The target is a bacterial homolog of stage 0 sporulation protein A. The site of interest is a patch of helices and adjoining loops, where exposed hydrophobic side chains lie among charged ones.

Target sequence: MANILIVEDDYILNRGIQIALKKDGHEVVGAYSFFEGVEFLVKMQFDLFLLDINLPDGNGIAFCKKLREKSSSPVLFLTANDTEEEMLEGYEAGCDDYIAKPFSIAVLRKKIQVLLKRINSEHKKKSILQFGDLEIDREQMIVRKSGEEVHLTGKEYSLLEYLALRQGKVLTRRVLLEQVWDVDSNFIDENTLSVHVRRLRQKLEKDPKNPVYIVTVFGIGYIFGKELP

The binder is a nanobody, and it starts as: EVQLVESGGGLVQPGGSLRLSCAASGFISDILGMSWVRQAPGKGLEWIGTIIIDVGNFYNPSLKSLVTISRDNSKNTLYLQMNSLRAEDTATYYCAARRRGSPPSSGRGFDYWGQGTTVTVSS

Structure prediction before any mutation:
């Protein structure tokens, strides 16, 4: 159901939480140190984080601050110290909730359930982009034109998504090559972008010669249109 | 197999600054990251900060404005710069390191420890 990372140095507590959440149908990874937690963070993707604030080799607040540079996934702190000051520091670092030790496993499971419901609701709203008769389902990576699925390659989808998320913004050829192809623009042929734009237009535009979604800004790059107020 | 040797401790007046060094030797390819930890007299261990190779620096939030951790990769040396020192910063300062892929078997989350270097902040 969800991919969960727990960072907790107490072996018995960490294992107990893992067992309980796996029974709820979650994929759970247990890190028993700050180092191990960071190692998993850079290698894997997670939907929710359980972080002990005080770790012998680190601090859960420091972990959360690093995480928030790249992710809005929910963070639930486990804390032995529930002072107002510690709670405020946790919220300022970007956590979503906390639970004081000792805690009931039932309460922990409920807090996780609530946090995951919030994500699913926000994710569904943000995961569906609609522009006229064009629909982009970002969760499934499916594009529909007038209700019918349109087959896109991985790069065609990535280009469309990047443009659509920035509707109305002029994006230079250099920016598109760097952001979608993840390469130095000095070493990639700009024809690569033009070929993918042509392919997208043929699949998505009613008349590719007069595009309304992916519009050329001559001498500069492209803009995603199809309605703006 | 990995040895950590701290240096640079001593007596310093309140408001002063001090830089500690930790030289690593032995099978250093085995190390994921390096940390500073301190222990004031009669108190438990307090984590100061950590460098994790290819990831970055992490600091104890309560100490972040007072300390800076850096590393000289060519010398395998970790540094701790401390500024505006106060009497409560009097402690033994340890360098510690985490082995790649180690199981959760060591107390306090570290596999290698130095002998410590003592910092005394007194007028």
């Amino acid at each position: 159901m969800a991919n969960i990372l727990i960072v907790e140095d107490d072996y018995i507590l960490n294992r107990g939480i893992q067992i309980a959440l796996k029974k709820d149908g979650h994929e759970v990874v247990g890190a028993y140190s700050f180092f191990e937690g960071v190692e998993f963070l850079v290698k894997m993707q997670f939907d929710l984080f359980l972080l002990d604030i005080n770790l012998p080799d680190g601090n859960g607040i420091a972990f959360c601050k690093k995480l928030r540079e790249k992710s809005s996934s929910p963070v639930l702190f486990l804390t032995a110290n529930d002072t107002e000051e510690e709670m405020l520091e946790g919220y300022e670092a970007g956590c979503d909730d906390y639970i004081a030790k000792p805690f009931s496993i039932a309460v922990l499971r409920k807090k996780i359930q609530v946090l995951l419901k919030r994500i699913n609701s926000e994710h569904k709203k943000k995961s569906i982009l609609q522009f006229g008769d064009l629909e982009i389902d970002r969760e499934q990576m499916i594009v529909r034109k007038s209700g019918e699925e349109v087959h896109l390659t991985g790069k065609e989808y990535s280009l469309l998504e990047y443009l659509a998320l920035r509707q109305g913004k002029v994006l230079t050829r250099r920016v598109l090559l760097e952001q979608v192809w993840d390469v130095d623009s000095n070493f990639i042929d700009e024809n690569t972008l033009s070929v993918h734009v042509r392919r997208l237009r043929q699949k998505l535009e009613k008349d590719p010669k007069n595009p309304v979604y992916i519009v050329t800004v001559f001498g500069i790059g492209y803009i995603f249109g199809k309605e703006l107020p | 197999e990995v040895q950590l040797v701290e240096s640079g401790g001593g007596l310093v007046q309140p408001g002063g600054s001090l830089r500690l060094s930790c030289a690593a030797s032995g099978f250093i390819s085995d190390i994921l990251g390096m940390s500073w930890v301190r222990q004031a007299p009669g108190k438990g261990l307090e984590w100061i900060g950590t460098i994790i190779i290819d990831v970055g620096n992490f600091y104890n939030p309560s100490l972040k404005s007072l300390v800076t951790i850096s590393r000289d990769n060519s010398k395998n040396t970790l540094y701790l710069q401390m500024n505006s020192l106060r009497a409560e910063d009097t402690a033994t300062y340890y360098c510690a390191a985490r082995r790649r892929g180690s199981p959760p078997s060591s107390g306090r989350g570290f596999d290698y420890w130095g002998q410590g270097t003592t910092v005394t902040v007194s007028s």

Residues are numbered sequentially along each chain, not by an antibody scheme. Every interface here is a computed model, and every effect on binding is predicted rather than measured.

At the start, the target's Phe35 is surrounded by binder Leu32 in CDR1, Thr50 and Ile52 in CDR2, and Arg98 and Phe110 in CDR3. Binder Trp47, in the framework, lies against the target loop from Asp57 to Asn59. Each variant is compared with its parent, the best design so far.

## Positions 33 and 109

Is alanine in place of Gly33, with asparagine in place of Gly109, an upgrade over the parent?

Result: No, it's a large predicted downgrade, and the parent stays. Both glycines graze target Phe35, and Gly109 also skirts target Pro56 and Asp57. The variant cannot be placed reliably, perhaps because one or both positions lack room for a side chain.

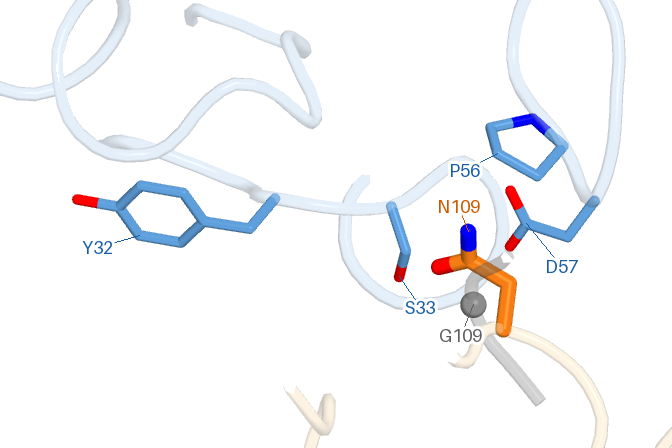
Asparagine (orange) in place of Gly109 (gray), with target Tyr32, Ser33, Pro56 and Asp57 (blue). Here and below, any dashes link polar atoms that lie close in one sampled model; the text goes by what most predictions agree on, which may be fewer bonds.

## Positions 50 and 58

Can you tell whether glutamine in place of Thr50, with leucine in place of Phe58, damages the interface?

Result: Yes, predicted binding suffers badly, so neither is kept. Thr50 rests on target Phe35, while Phe58, also in CDR2, covers target Phe34, Val38 and Lys66. No convincing complex remains; crowding at 50 or losing the ring at 58 could be responsible.

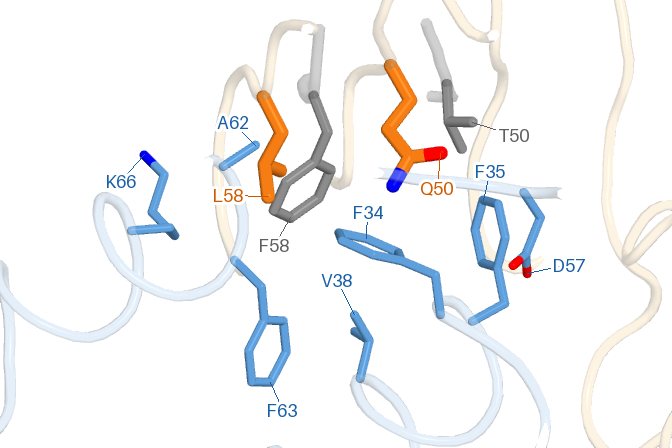
Leucine in place of Phe58 and glutamine in place of Thr50, with target Phe34, Phe35 and Lys66.

## Positions 32, 52 and 110

If the parent acquires tyrosine in place of both Leu32 and Ile52, and histidine in place of Phe110, which way does binding move?

Result: Steeply downward, the prediction says, and the parent stands. All three original side chains touch target Phe35, and the variant has no dependable placement. Added polarity or bulk may disrupt their hydrophobic enclosure.

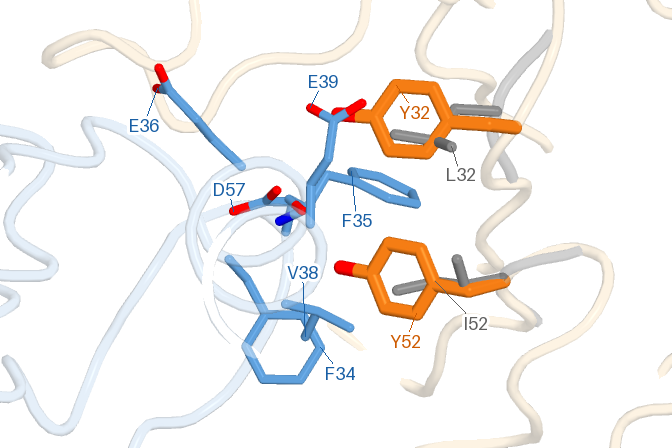
Tyrosines in place of Ile52 and Leu32, laid onto the parent's pose, with target Phe35, Val38 and Glu39.

## Positions 98 and 108

Is tyrosine in place of Arg98, with valine in place of Arg108, an upgrade?

Result: No, it's a computed downgrade, and we drop it. Arg98 hydrogen-bonds to target Ser33 and leans on target Phe35, whereas Arg108 only brushes the surface. The variant's docking is uncertain, but those old contacts make Arg98 the likelier loss.

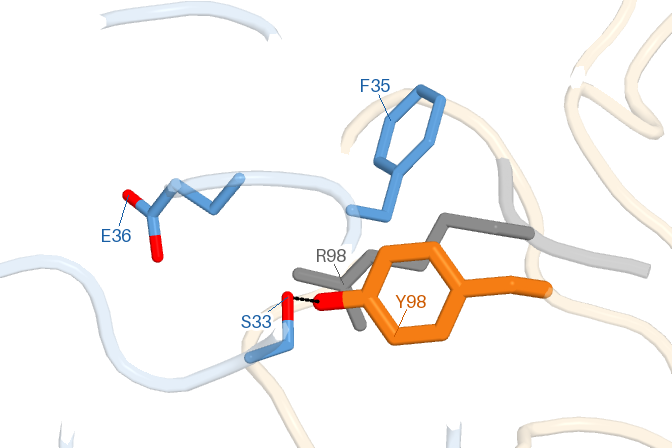
Tyrosine in place of Arg98, with target Ser33, Phe35 and Glu36.

## Positions 58 and 108

Would you say tyrosine in place of Phe58, with asparagine in place of Arg108, damages the interface?

Result: No, predicted binding holds about level, and the parent stays. Tyr58 still covers target Phe34, Val38 and Lys66, suggesting that either aromatic ring serves. Asn108 settles against target Pro56, while binder Val55 loses touch with target Val38.

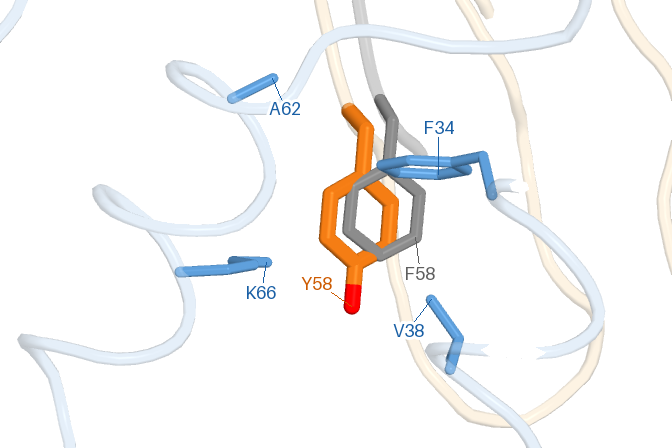
Tyrosine in place of Phe58, with target Phe34, Val38, Ala62 and Lys66.

## Position 108

Suppose the parent acquires isoleucine in place of Arg108: where does binding go?

Result: Upward, by prediction, and this becomes the parent. Old and new side chains alike only skim target Pro56 and Asp57 from CDR3, so the contacts don't explain the gain.

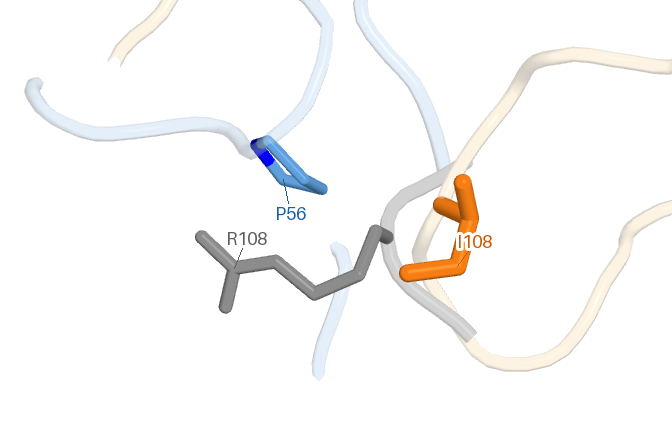
Isoleucine in place of Arg108, with target Pro56.

## Positions 58 and 108 again

Is glutamine in place of Phe58, with methionine in place of Ile108, an upgrade?

Result: No, it's a severe modelled downgrade, and both are discarded. In this parent, Phe58 meets target Phe34, Ala62 and Lys66. The variant finds no clear seat, plausibly because a polar amide is a poor substitute for a ring against those largely hydrocarbon side chains.

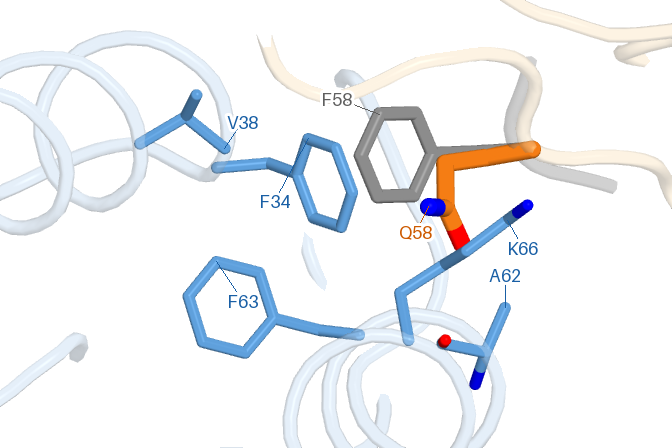
Glutamine in place of Phe58, with target Phe34, Ala62 and Lys66.

## Position 35

Can you tell whether glutamate in place of binder Ser35 damages the interface?

Result: Yes, binding is expected to suffer greatly, so serine stays. This small CDR1 residue just reaches target Phe35, and with glutamate no credible complex emerges. A longer, charged side chain probably fits poorly beside that ring and the target's acidic Asp57.

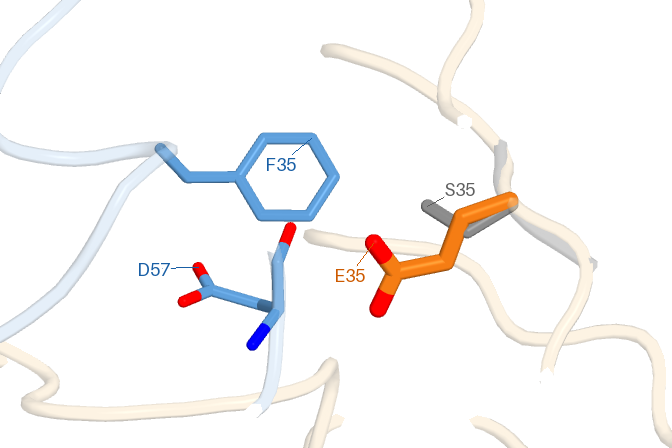
Glutamate in place of Ser35, laid onto the parent's pose, with target Phe35 and Asp57.

## Positions 32 and 103

With phenylalanine in place of Leu32 and arginine in place of Pro103, which direction would binding move?

Result: Upward in the prediction, and both carry forward. Phe32 keeps leucine's contacts with target Phe35 and Glu39 and adds target Val38. Pro103 in CDR3 has no lasting partner, but Arg103 reaches the target to form a salt bridge with Glu36, lie against Tyr32 and hydrogen-bond to the Gly30 backbone. Elsewhere, binder Arg98 regains its bond to target Ser33, missing in the parent, and the backbone of binder Gly101 bonds to target Glu39. Either mutation, or both, could supply the gain.

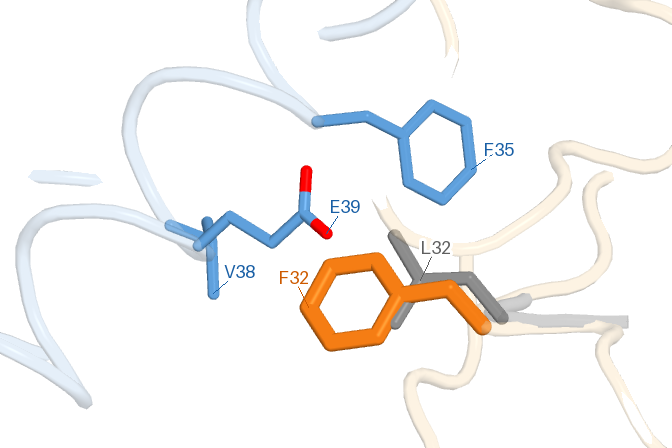
Phenylalanine in place of Leu32, with target Phe35, Val38 and Glu39.

## Positions 103 and 109

Is serine in place of Arg103, with tyrosine in place of Gly109, an upgrade?

Result: No, it's a major predicted downgrade, and the parent remains. Ser103 gives up all of arginine's contacts. Tyr109 presses on target Asp9, Ser33, Pro56 and Asp57, yet binder Trp47 leaves target Ala62 and Arg98 loses its bond to target Ser33. The new ring may wedge the surfaces apart: added contact need not mean better fit.

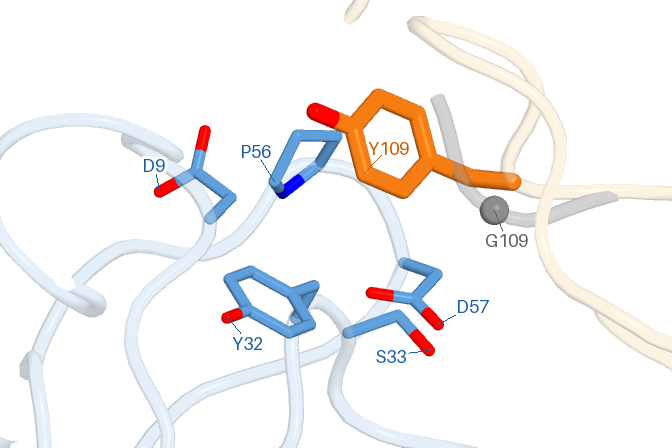
Tyrosine in place of Gly109, with target Asp9, Ser33, Pro56 and Asp57.

## Position 103

Does valine in place of Arg103 damage the interface?

Result: Yes, computed binding suffers, so arginine stays. Short, uncharged valine makes no consistent contact, and losing the links to target Gly30, Tyr32 and Glu36 probably accounts for the decline.

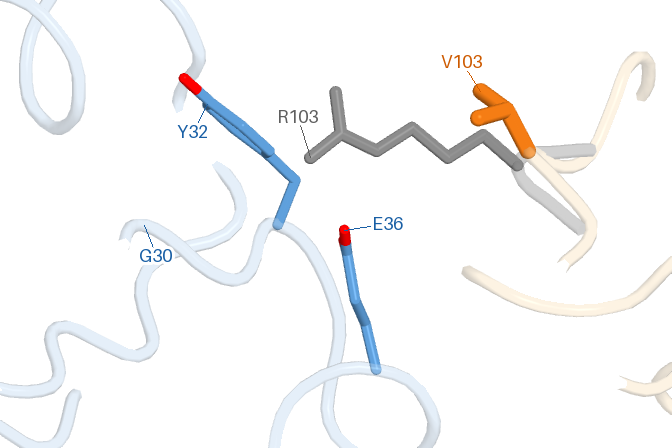
Valine in place of Arg103, with target Gly30, Tyr32 and Glu36.

## Charges at 58 and 108

Imagine glutamate in place of Phe58 and arginine in place of Ile108: which way does binding move?

Result: Far downward, as modelled, and neither is adopted. The variant has no trustworthy pose. Replacing Ile108, now resting on target Pro56, reverses an earlier gain, but the starting design docks with arginine there. Suspicion therefore falls mainly on a charge replacing the ring against target Phe34 and Ala62, even with target Lys66 nearby.

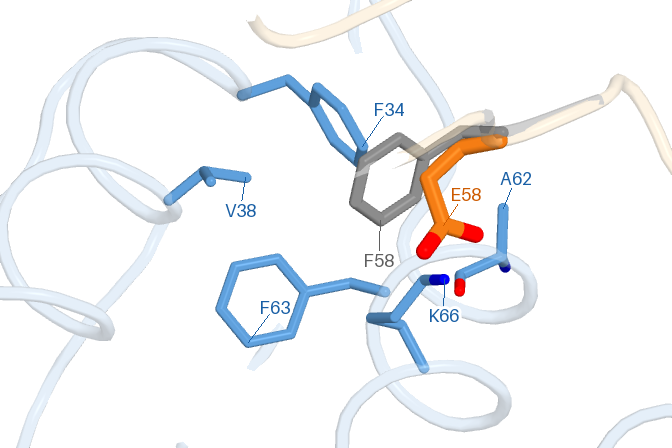
Glutamate in place of Phe58, laid onto the parent's pose, with target Phe34, Ala62 and Lys66.

## Positions 103, 108 and 110

Are threonine in place of Arg103, asparagine in place of Ile108 and tyrosine in place of Phe110 together an upgrade?

Result: Yes, it's a predicted upgrade, and all three enter the parent. Thr103 forfeits arginine's contacts, Asn108 loosens the touch on target Pro56, and Tyr110 meets target Phe35 and Asp57 as phenylalanine does. Its hydroxyl might suit that polar edge, but the contacts leave the gain unexplained.

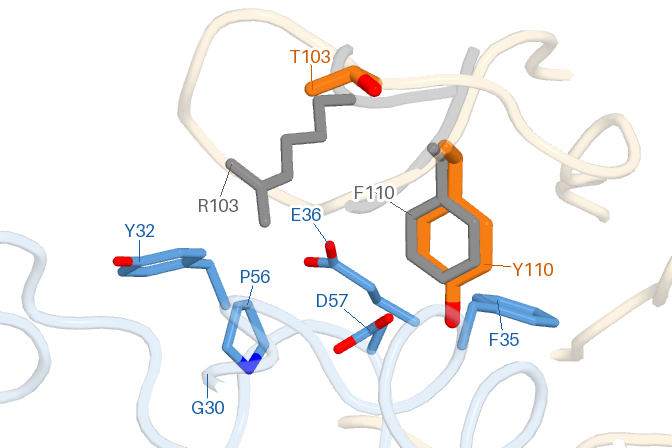
Tyrosine in place of Phe110 and threonine in place of Arg103, with target Tyr32, Phe35, Glu36 and Asp57.

## Positions 99, 100 and 109

Can you tell whether glutamate in place of Arg99, tyrosine in place of Arg100 and lysine in place of Gly109 damage the interface?

Result: Yes, expected binding suffers heavily, and we keep the parent. Both arginines graze target Glu39, and Gly109 grazes target Phe35 and Asp57. The variant cannot be positioned with confidence; lost charge attraction and crowding at 109 are both plausible causes.

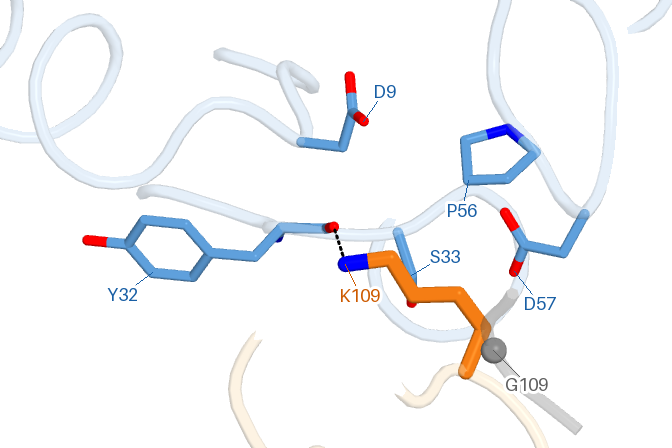
Lysine in place of Gly109, with target Asp9, Ser33, Pro56 and Asp57.

## Positions 32, 98 and 108

Given lysine in place of Phe32, tyrosine in place of Arg98 and valine in place of Asn108, where would binding go?

Result: Sharply downward, by computation, leaving the parent unchanged. Phe32 spans target Phe35, Val38 and Glu39, and Arg98 now also forms a salt bridge with target Asp57, while Asn108 is peripheral. No reliable complex results, probably through the change at 32, 98 or both.

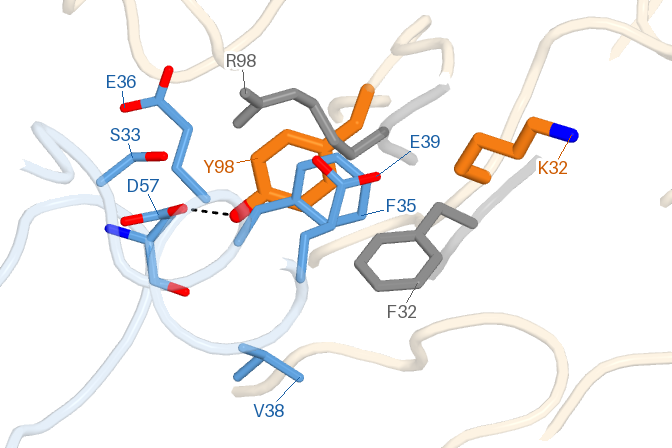
Tyrosine in place of Arg98 and lysine in place of Phe32, with target Ser33, Phe35, Glu39 and Asp57.

## Position 98

Is isoleucine in place of Arg98 an upgrade?

Result: No, it's a large predicted downgrade, and arginine stays. Arginine engages target Ser33, Phe35 and Asp57, and this mutation alone leaves the docking unresolved. Isoleucine offers hydrocarbon but lacks the reach, charge and hydrogen-bond donors that this spot seems to need.

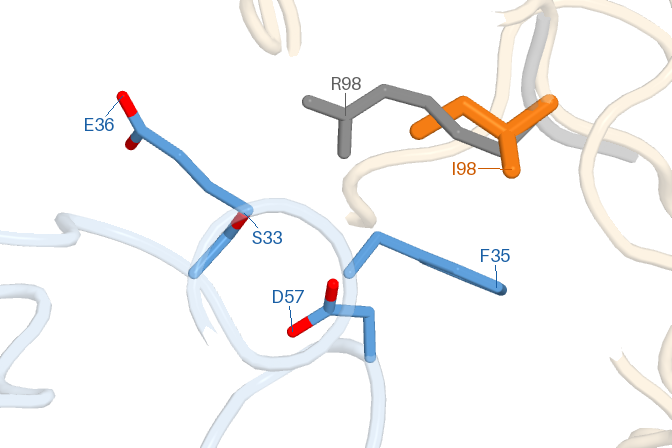
Isoleucine in place of Arg98, with target Ser33, Phe35 and Asp57.

## Positions 28, 108 and 110

Would threonine in place of Ile28, arginine in place of Asn108 and phenylalanine in place of Tyr110 damage the interface?

Result: No, modelled binding roughly holds, and the parent is retained. Position 28 in CDR1 has no stable contact either way. Arg108 rests on target Pro56 and Phe110 keeps target Phe35 and Asp57, though binder Trp47 loses its hydrogen bond to that aspartate's backbone. The hydroxyl at 110 appears dispensable in this combination.

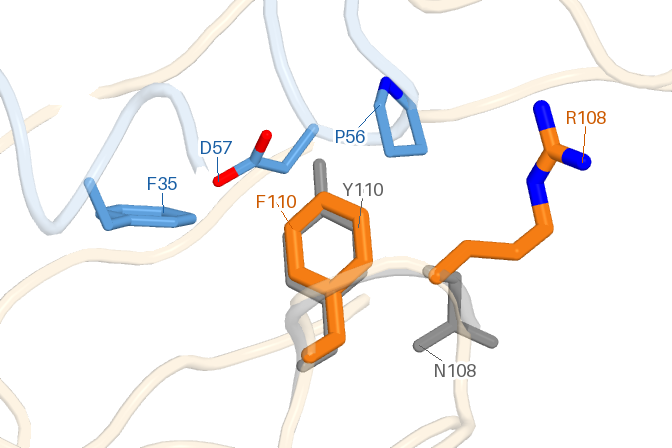
Phenylalanine in place of Tyr110 and arginine in place of Asn108, with target Phe35, Pro56 and Asp57.

## What this target wants

The best design differs from the start by Phe32, Thr103, Asn108 and Tyr110. Its predicted binding is far better, and its interface is modelled with confidence.

Final sequence: EVQLVESGGGLVQPGGSLRLSCAASGFISDIFGMSWVRQAPGKGLEWIGTIIIDVGNFYNPSLKSLVTISRDNSKNTLYLQMNSLRAEDTATYYCAARRRGSTPSSGNGYDYWGQGTTVTVSS

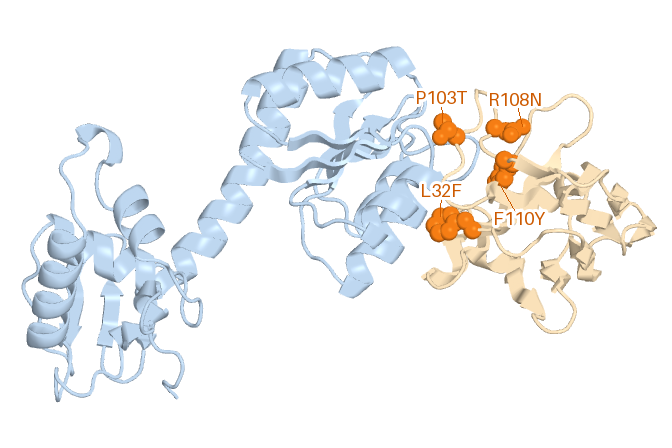
The final complex, with the target pale blue, the binder pale orange and side chains that differ from the start as orange spheres.

The predictions favor a snug enclosure for target Phe35 and Val38: aromatic rings at binder positions 32 and 110, alongside compact Thr50 and aliphatic Ile52 and Val55. They favor arginine at 98, which combines packing, a hydrogen bond and a salt bridge, and phenylalanine or tyrosine at 58 against target Phe34 and Lys66. Framework Trp47 and Pro61 cover the region around target Asn59, though no variant tests them.

Binder positions 103 and 108 depend on context. Arginine outperforms valine at 103, yet the best design does without its salt bridge, and 108 accepts quite different side chains.

The predictions argue most directly against glutamate at binder position 35 and isoleucine at 98. They also disfavor losing the ring at 58 or enlarging Gly109, although those mutations always come with others.